Student: How does a nanobody grip a helical surface that is largely oily but dotted with charges? My target is a ribbon-helix-helix domain-containing protein from Elstera.

Target: MPTHPDTRPPRRASPLLSDSTLRCQTVRIGTRRTSLRLEPEMWDALETITRLTGRSLPQVMTDIDLYRQQSSLTSAVRVVILKFFRAAALDSAAPPTHWLDSAIRPPRATPPERQRA

Starting nanobody: QVQLVESGGGLVQAGGSLRLSCAASGSISDMDLLGWYRQAPGKQRELVAVIILKSIIEYADSVEGRSTISSDNAKNTVYLQLSSLKPEDTAVYYCNALRLSPSNPGALDNYWGQGTQVTVSS

This is the structural model for those sequences.
Amino acid sequence: MPTHPDTRPPRRASPLLSDSTLRCQTVRIGTRRTSLRLEPEMWDALETITRLTGRSLPQVMTDIDLYRQQSSLTSAVRVVILKFFRAAALDSAAPPTHWLDSAIRPPRATPPERQRA
Amino acid sequence: QVQLVESGGGLVQAGGSLRLSCAASGSISDMDLLGWYRQAPGKQRELVAVIILKSIIEYADSVEGRSTISSDNAKNTVYLQLSSLKPEDTAVYYCNALRLSPSNPGALDNYWGQGTQVTVSS
Repeated sequence: MPTHPDTRPPRRASPLLSDSTLRCQTVRIGTRRTSLRLEPEMWDALETITRLTGRSLPQVMTDIDLYRQQSSLTSAVRVVILKFFRAAALDSAAPPTHWLDSAIRPPRATPPERQRA
Repeated sequence: QVQLVESGGGLVQAGGSLRLSCAASGSISDMDLLGWYRQAPGKQRELVAVIILKSIIEYADSVEGRSTISSDNAKNTVYLQLSSLKPEDTAVYYCNALRLSPSNPGALDNYWGQGTQVTVSS
């Protein structure tokens, strides 16, 4: 069999909003709520992070929001997920809370490369 | 337990190409991270390329534009294609697979291969 048959199941939802494979959930950040659209695998990854670290999803999201600087919340979440699992692979002896903390904190002394247009 | 076995390394002239393969003894379709790392003598192990959550691909700056990571779930194999090879690409290349453990809740299964040597001569 070819390795690239496109057999993904079709989605059946409103054409205006359903053309995306993303899943939208409302998350709490501090005292407010916001909608976040992520792939199902990203929601699964967030659940894994909460289970391993013992932190609630609102706690994780609040910390991500606090440290994200200029990034969108969606981008910041994706970056934290990437860094968390990378830390788990490279430093598996450290506790999972260490993986999370290192994934959330911004890189030290990042030069300002902001584009002001 | 999943075992990872890398192959495809060897001696290659600068400017050449290699395709590394990582054969897994079990399914890779449930892995949250599939990746290639490398370690040159006296240096720390560094990321080369990774597939995260089956959809996000990241490359190290040093190989971006000249490397491709892919996977074939039917063959339980992860590939790394390297082209335009340079002497600084000389290293042992390691395959990595990581997932939430299905048998030990709250733990991660973290598998590493034993590595394959890539040597790029000028």

Tutor: Structures are computed rather than measured, as is every gain or loss of binding. Numbering runs sequentially along each chain, with no antibody scheme, and all mutations are in the binder.

Student: With tyrosine in place of Leu33, lysine in place of Ile52 and serine in place of Asn96, is predicted binding more or less avid?

Tutor: Less avid, the prediction says. Leu33 and Ile52 rest on the target's Phe85 and Leu82, while Asn96 grazes its Ala89. The variant has no reliable pose, and no single mutation can be blamed.

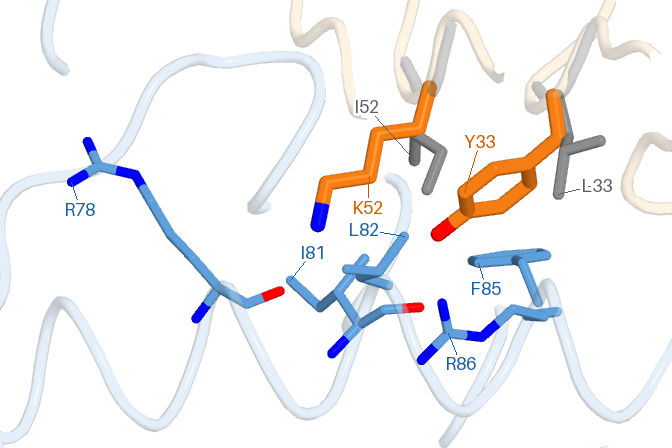
Tyr33 and Lys52 overlaid near target Leu82 and Phe85, with old side chains gray, new ones orange and target residues blue. Throughout, dashed lines are the polar contacts of just the one model drawn; only those that persist from model to model count as bonds in the text.

Student: Which is predicted to bind more tightly, the parent sequence or a design with asparagine in place of Ile56?

Tutor: The parent sequence is predicted to. Ile56 lies against the target's Met42, and with the polar amide no dependable pose emerges, perhaps because that oily contact is weakened.

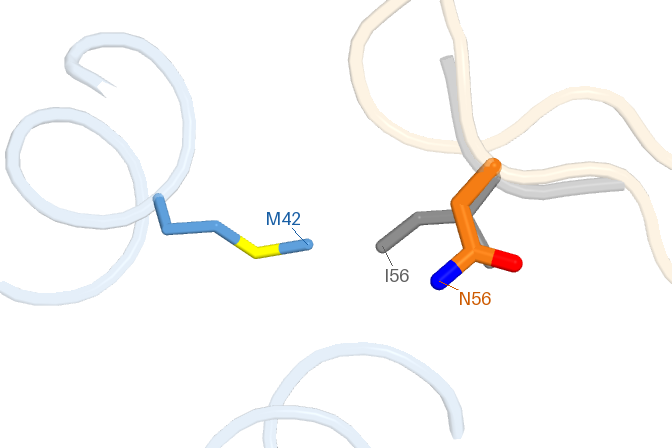
Asparagine in place of Ile56, overlaid near target Met42.

Student: True or false: leucine in place of Asp32 is expected to outperform the parent sequence.

Tutor: True, as modelled. In CDR1, aspartate only brushes the target's Phe85, whereas leucine settles against both Phe85 and Thr48. An aromatic face probably suits hydrocarbon better than a carboxylate. This design becomes the parent sequence.

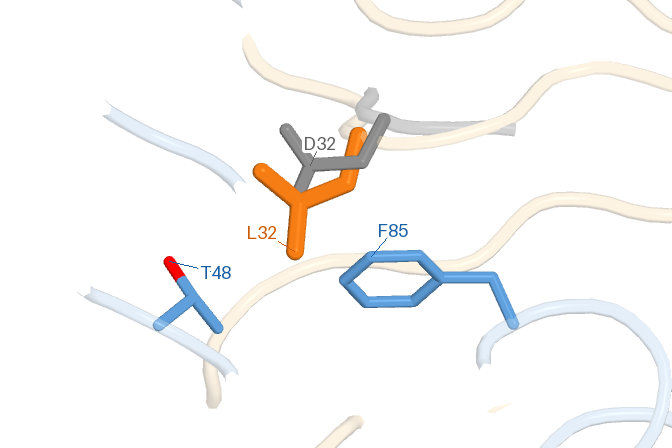
Leucine in place of Asp32, with target Thr48 and Phe85.

Student: Is histidine in place of Asn110 tolerated?

Tutor: No, predicted affinity falls. Asn110, in CDR3, hydrogen-bonds to the backbone of target Ala89. Histidine touches the target's Ala88, Ala89 and Ser92, but that apparently fails to repay the lost bond.

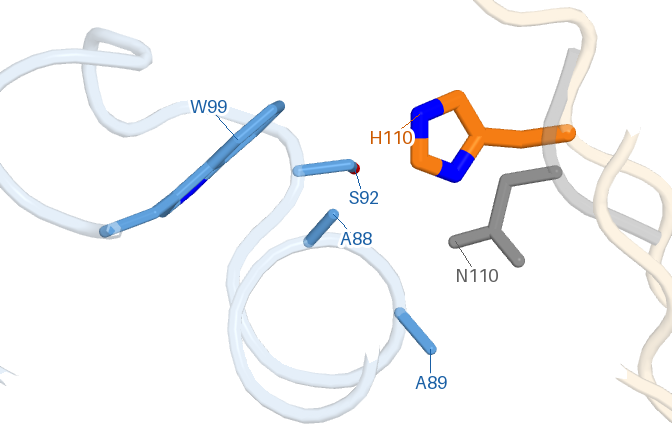
Histidine in place of Asn110, with target Ala88, Ala89 and Ser92.

Student: Is modelled binding weaker or stronger with isoleucine in place of Leu33?

Tutor: Much stronger, by prediction. The pose shifts, and residue 33 moves from target Phe85 to Ala88 and Ala89, whose small side chains may accommodate its early branch. The binder's framework Tyr37 now hydrogen-bonds to the target's Ala89 backbone, binder Leu47 takes over Tyr37's contact with target Leu90, and binder Ile52 reaches target Arg86. Binder Ile56 leaves target Met42, and binder Glu58 leaves target Leu82. Ile33 is carried forward.

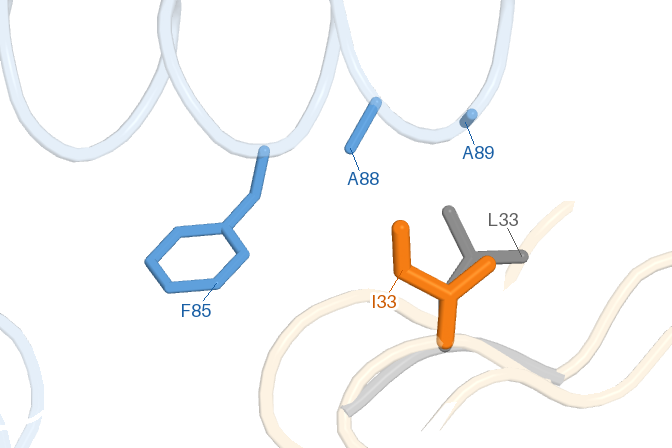
Isoleucine in place of Leu33, with target Phe85, Ala88 and Ala89.

Student: In this background, how would you classify asparagine in place of Ile56?

Tutor: As strongly affinity-reducing in the model. Ile56 now sits on target Leu82, but asparagine lies against target Met42. The binder shifts, its Ile33 trading target Ala88 for Phe85 and its Asn110 losing a hydrogen bond to target Ser92. The rearrangement may be the cost.

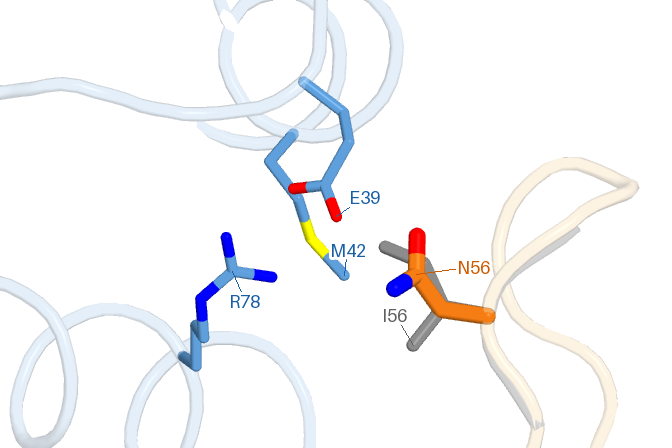
Asparagine in place of Ile56, with target Glu39, Met42 and Arg78.

Student: What happens to computed binding with glycine in place of Ile52, isoleucine in place of Leu100 and threonine in place of Leu108?

Tutor: It is predicted to be far less avid, with no trustworthy pose. Ile52 covers the target's Phe85 and Arg86, Leu100 its Thr48 and Leu52, and Leu108 its Leu52 and Trp99. Shrinking or reshaping all three plausibly removes too much hydrophobic contact.

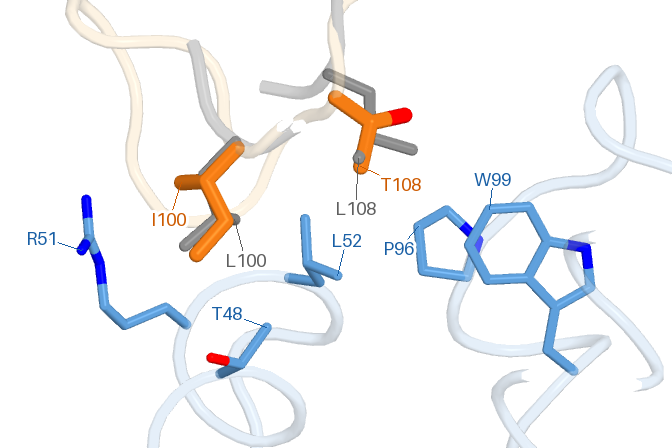
Ile100 and Thr108 overlaid near target Thr48, Leu52 and Trp99.

Student: Compare glutamine in place of Ser55 with the parent sequence. Which is expected to bind more tightly?

Tutor: The parent sequence has the better predicted binding. Neither side chain at this CDR2 position touches the target consistently, so the contacts offer no explanation.

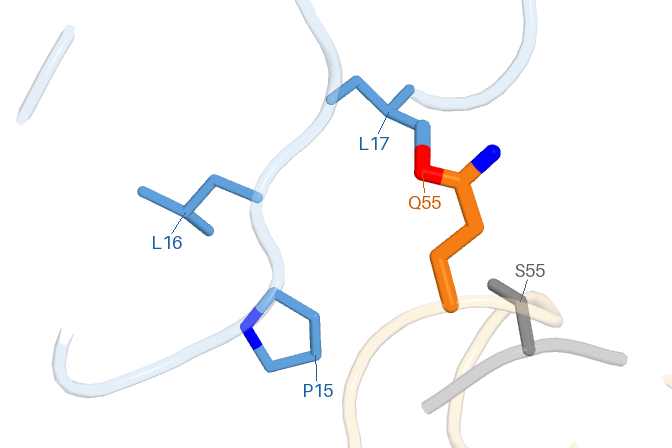
Glutamine in place of Ser55, with target Pro15, Leu16 and Leu17.

Student: True or false: arginine in place of Ile33 is predicted to beat the parent sequence.

Tutor: False, it is expected to bind far worse. The fit against the target's Ala88 and Ala89 gives way to an uncertain pose. A long, charged side chain probably finds neither room nor a partner there.

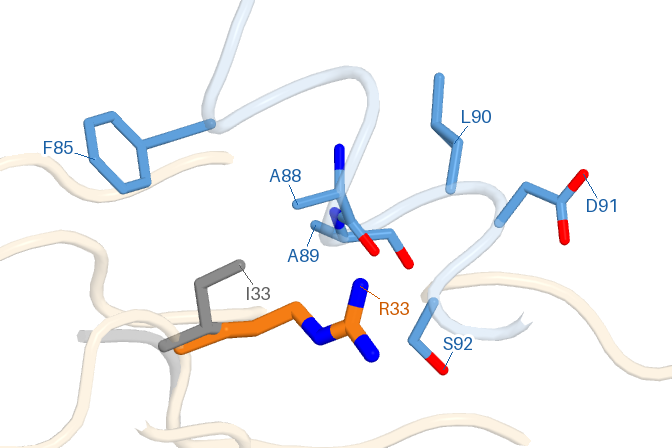
Arginine in place of Ile33, overlaid near target Phe85, Ala88 and Ala89.

Student: Is arginine in place of Leu32 tolerated?

Tutor: No, computed affinity drops. Arginine forms a salt bridge with target Asp44 and a hydrogen bond to target Thr48, but gives up leucine's packing on target Phe85. As the pose moves, binder Ile33 leaves both alanines and binder Tyr37 loses its backbone hydrogen bond. The new polar contacts seem not to compensate.

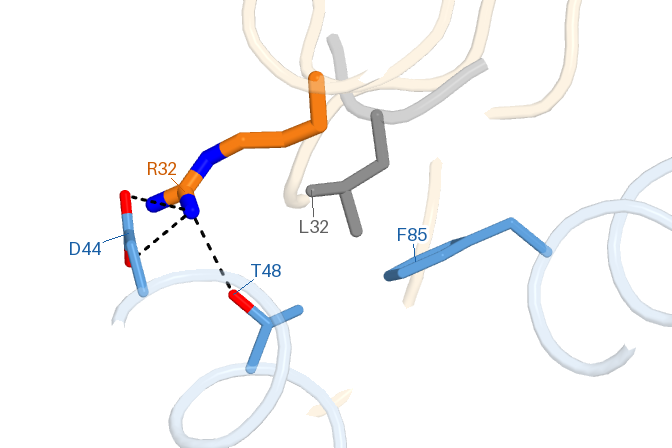
Arginine in place of Leu32, with target Asp44, Thr48 and Phe85.

Student: Is predicted binding weaker or stronger with aspartate in place of Ile33, arginine in place of Ile52 and lysine in place of Leu53?

Tutor: Far weaker, as computed, and the binder cannot be placed reliably. The original residues cover the target's Ala45, Phe85, Arg86, Ala88 and Ala89. Burying three charges on that mostly nonpolar surface is likely expensive.

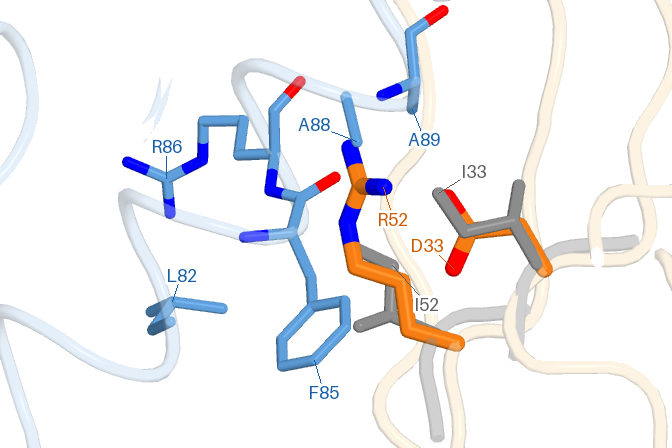
Asp33 and Arg52 overlaid near target Phe85, Arg86, Ala88 and Ala89.

Student: Classify a design with valine in place of Leu32, methionine in place of Leu53 and serine in place of Leu108.

Tutor: Sharply affinity-reducing, by prediction. Valine keeps target Phe85 but loses Thr48, which methionine picks up. Serine hardly reaches the target's Leu52 and Trp99, where leucine packs well. That loss is a plausible cause, though it is not isolated.

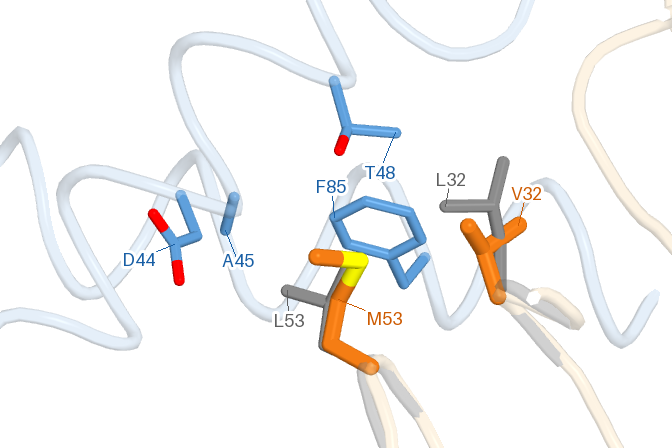
Val32 and Met53 in place of leucines, with target Ala45, Thr48 and Phe85.

Student: Is modelled binding more or less avid with threonine in place of Ile56?

Tutor: Much less avid, the model suggests. Threonine loses target Leu82 and only skims target Met42, while a shift takes binder Ile33 off target Ala88. Keeping isoleucine's branching does not appear sufficient to hold the pose.

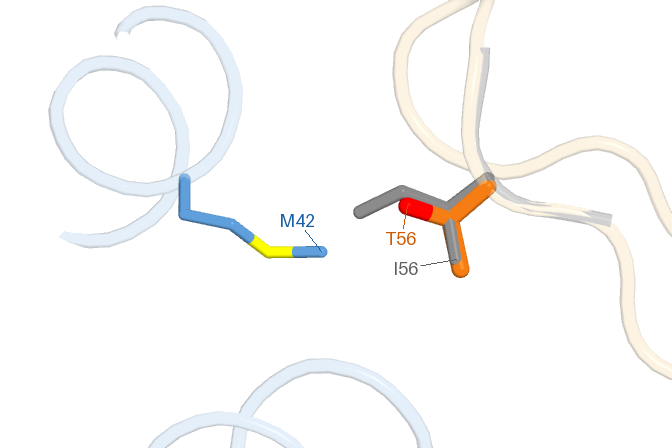
Threonine in place of Ile56, with target Met42.

Student: Which is predicted to bind more tightly, the parent sequence or a design with asparagine in place of Ile56, lysine in place of Leu98 and arginine in place of Gly106?

Tutor: The new design is predicted to, and it becomes the parent sequence. Gly106 scarcely meets the target, but arginine hydrogen-bonds to the target's Arg51 backbone and lies along its Leu52 and Gly54. Lys98 makes only light contact, whereas leucine rests on target Ser92. Asn56 this time stays on target Leu82, so its effect may depend on context. Arg106 is a tempting explanation, but the three share the credit.

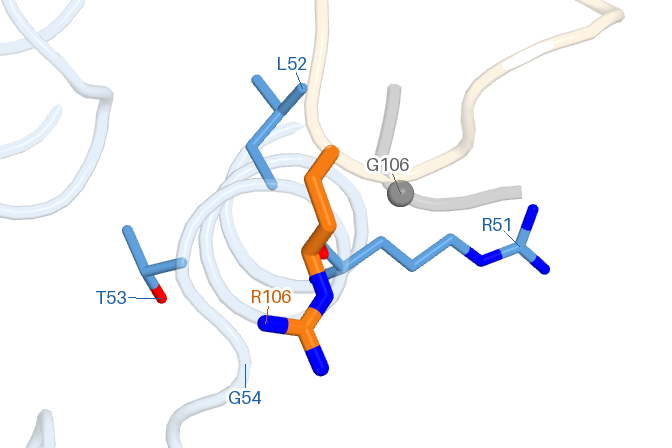
Arginine in place of Gly106, with target Arg51, Leu52 and Gly54.

Student: True or false: methionine in place of Leu53, with histidine in place of both Lys98 and Arg106, is expected to outperform the parent sequence.

Tutor: False, predicted binding is far poorer. Methionine preserves the contacts with target Ala45 and Phe85, and His98 grazes only target Ser92. His106 keeps the backbone hydrogen bond but loses target Leu52 and Gly54, hinting that arginine's long stem matters too.

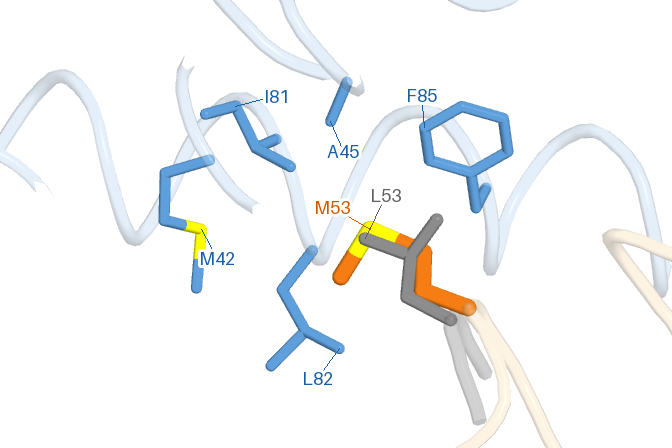
Methionine in place of Leu53, with target Ala45 and Phe85.

Student: Are proline in place of Ile33, glutamine in place of Leu100 and valine in place of Leu108 tolerated together?

Tutor: No, modelled affinity falls steeply and no convincing pose remains. Proline may distort CDR1 beside the target's Phe85 and alanines, while the other mutations add polarity and shorten reach around its Leu52.

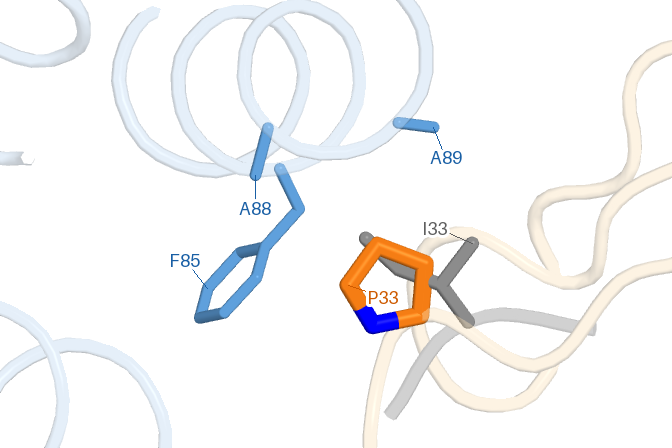
Proline in place of Ile33, overlaid near target Phe85, Ala88 and Ala89.

Student: Which design is best overall?

Tutor: The one carrying Leu32, Ile33, Asn56, Lys98 and Arg106. It has a confidently modelled interface and far better predicted binding than the start.

Final nanobody: QVQLVESGGGLVQAGGSLRLSCAASGSISDMLILGWYRQAPGKQRELVAVIILKSNIEYADSVEGRSTISSDNAKNTVYLQLSSLKPEDTAVYYCNAKRLSPSNPRALDNYWGQGTQVTVSS

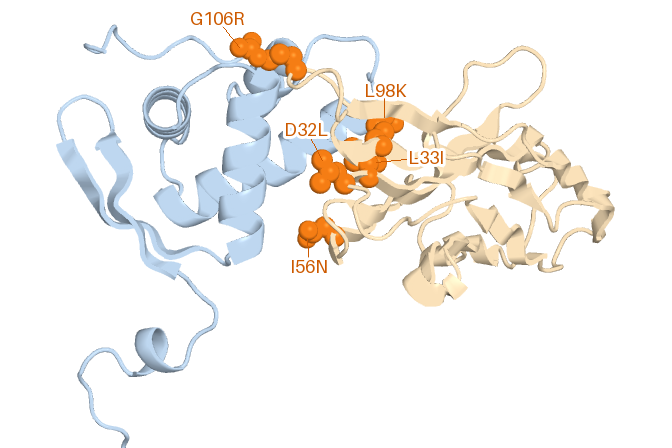
The final complex, with the target pale blue, the binder pale orange and mutated side chains as orange spheres.

Student: So what does this target want?

Tutor: The predictions favor aliphatic side chains on two patches. Around the target's Phe85, Ala88 and Ala89, that means isoleucine at binder positions 33 and 52 and leucine at 32 and 53. Around its Leu52 and Trp99, it means leucine at 100 and 108, although those two change only alongside other mutations.

Polar contacts complete the modelled interface: binder Tyr37 and Arg106 bond to the target's backbone, and binder Glu58 pairs with target Arg86. The predictions argue against charge at 32 or 33, shrinking the hydrophobic anchors, and making 56 polar on its own.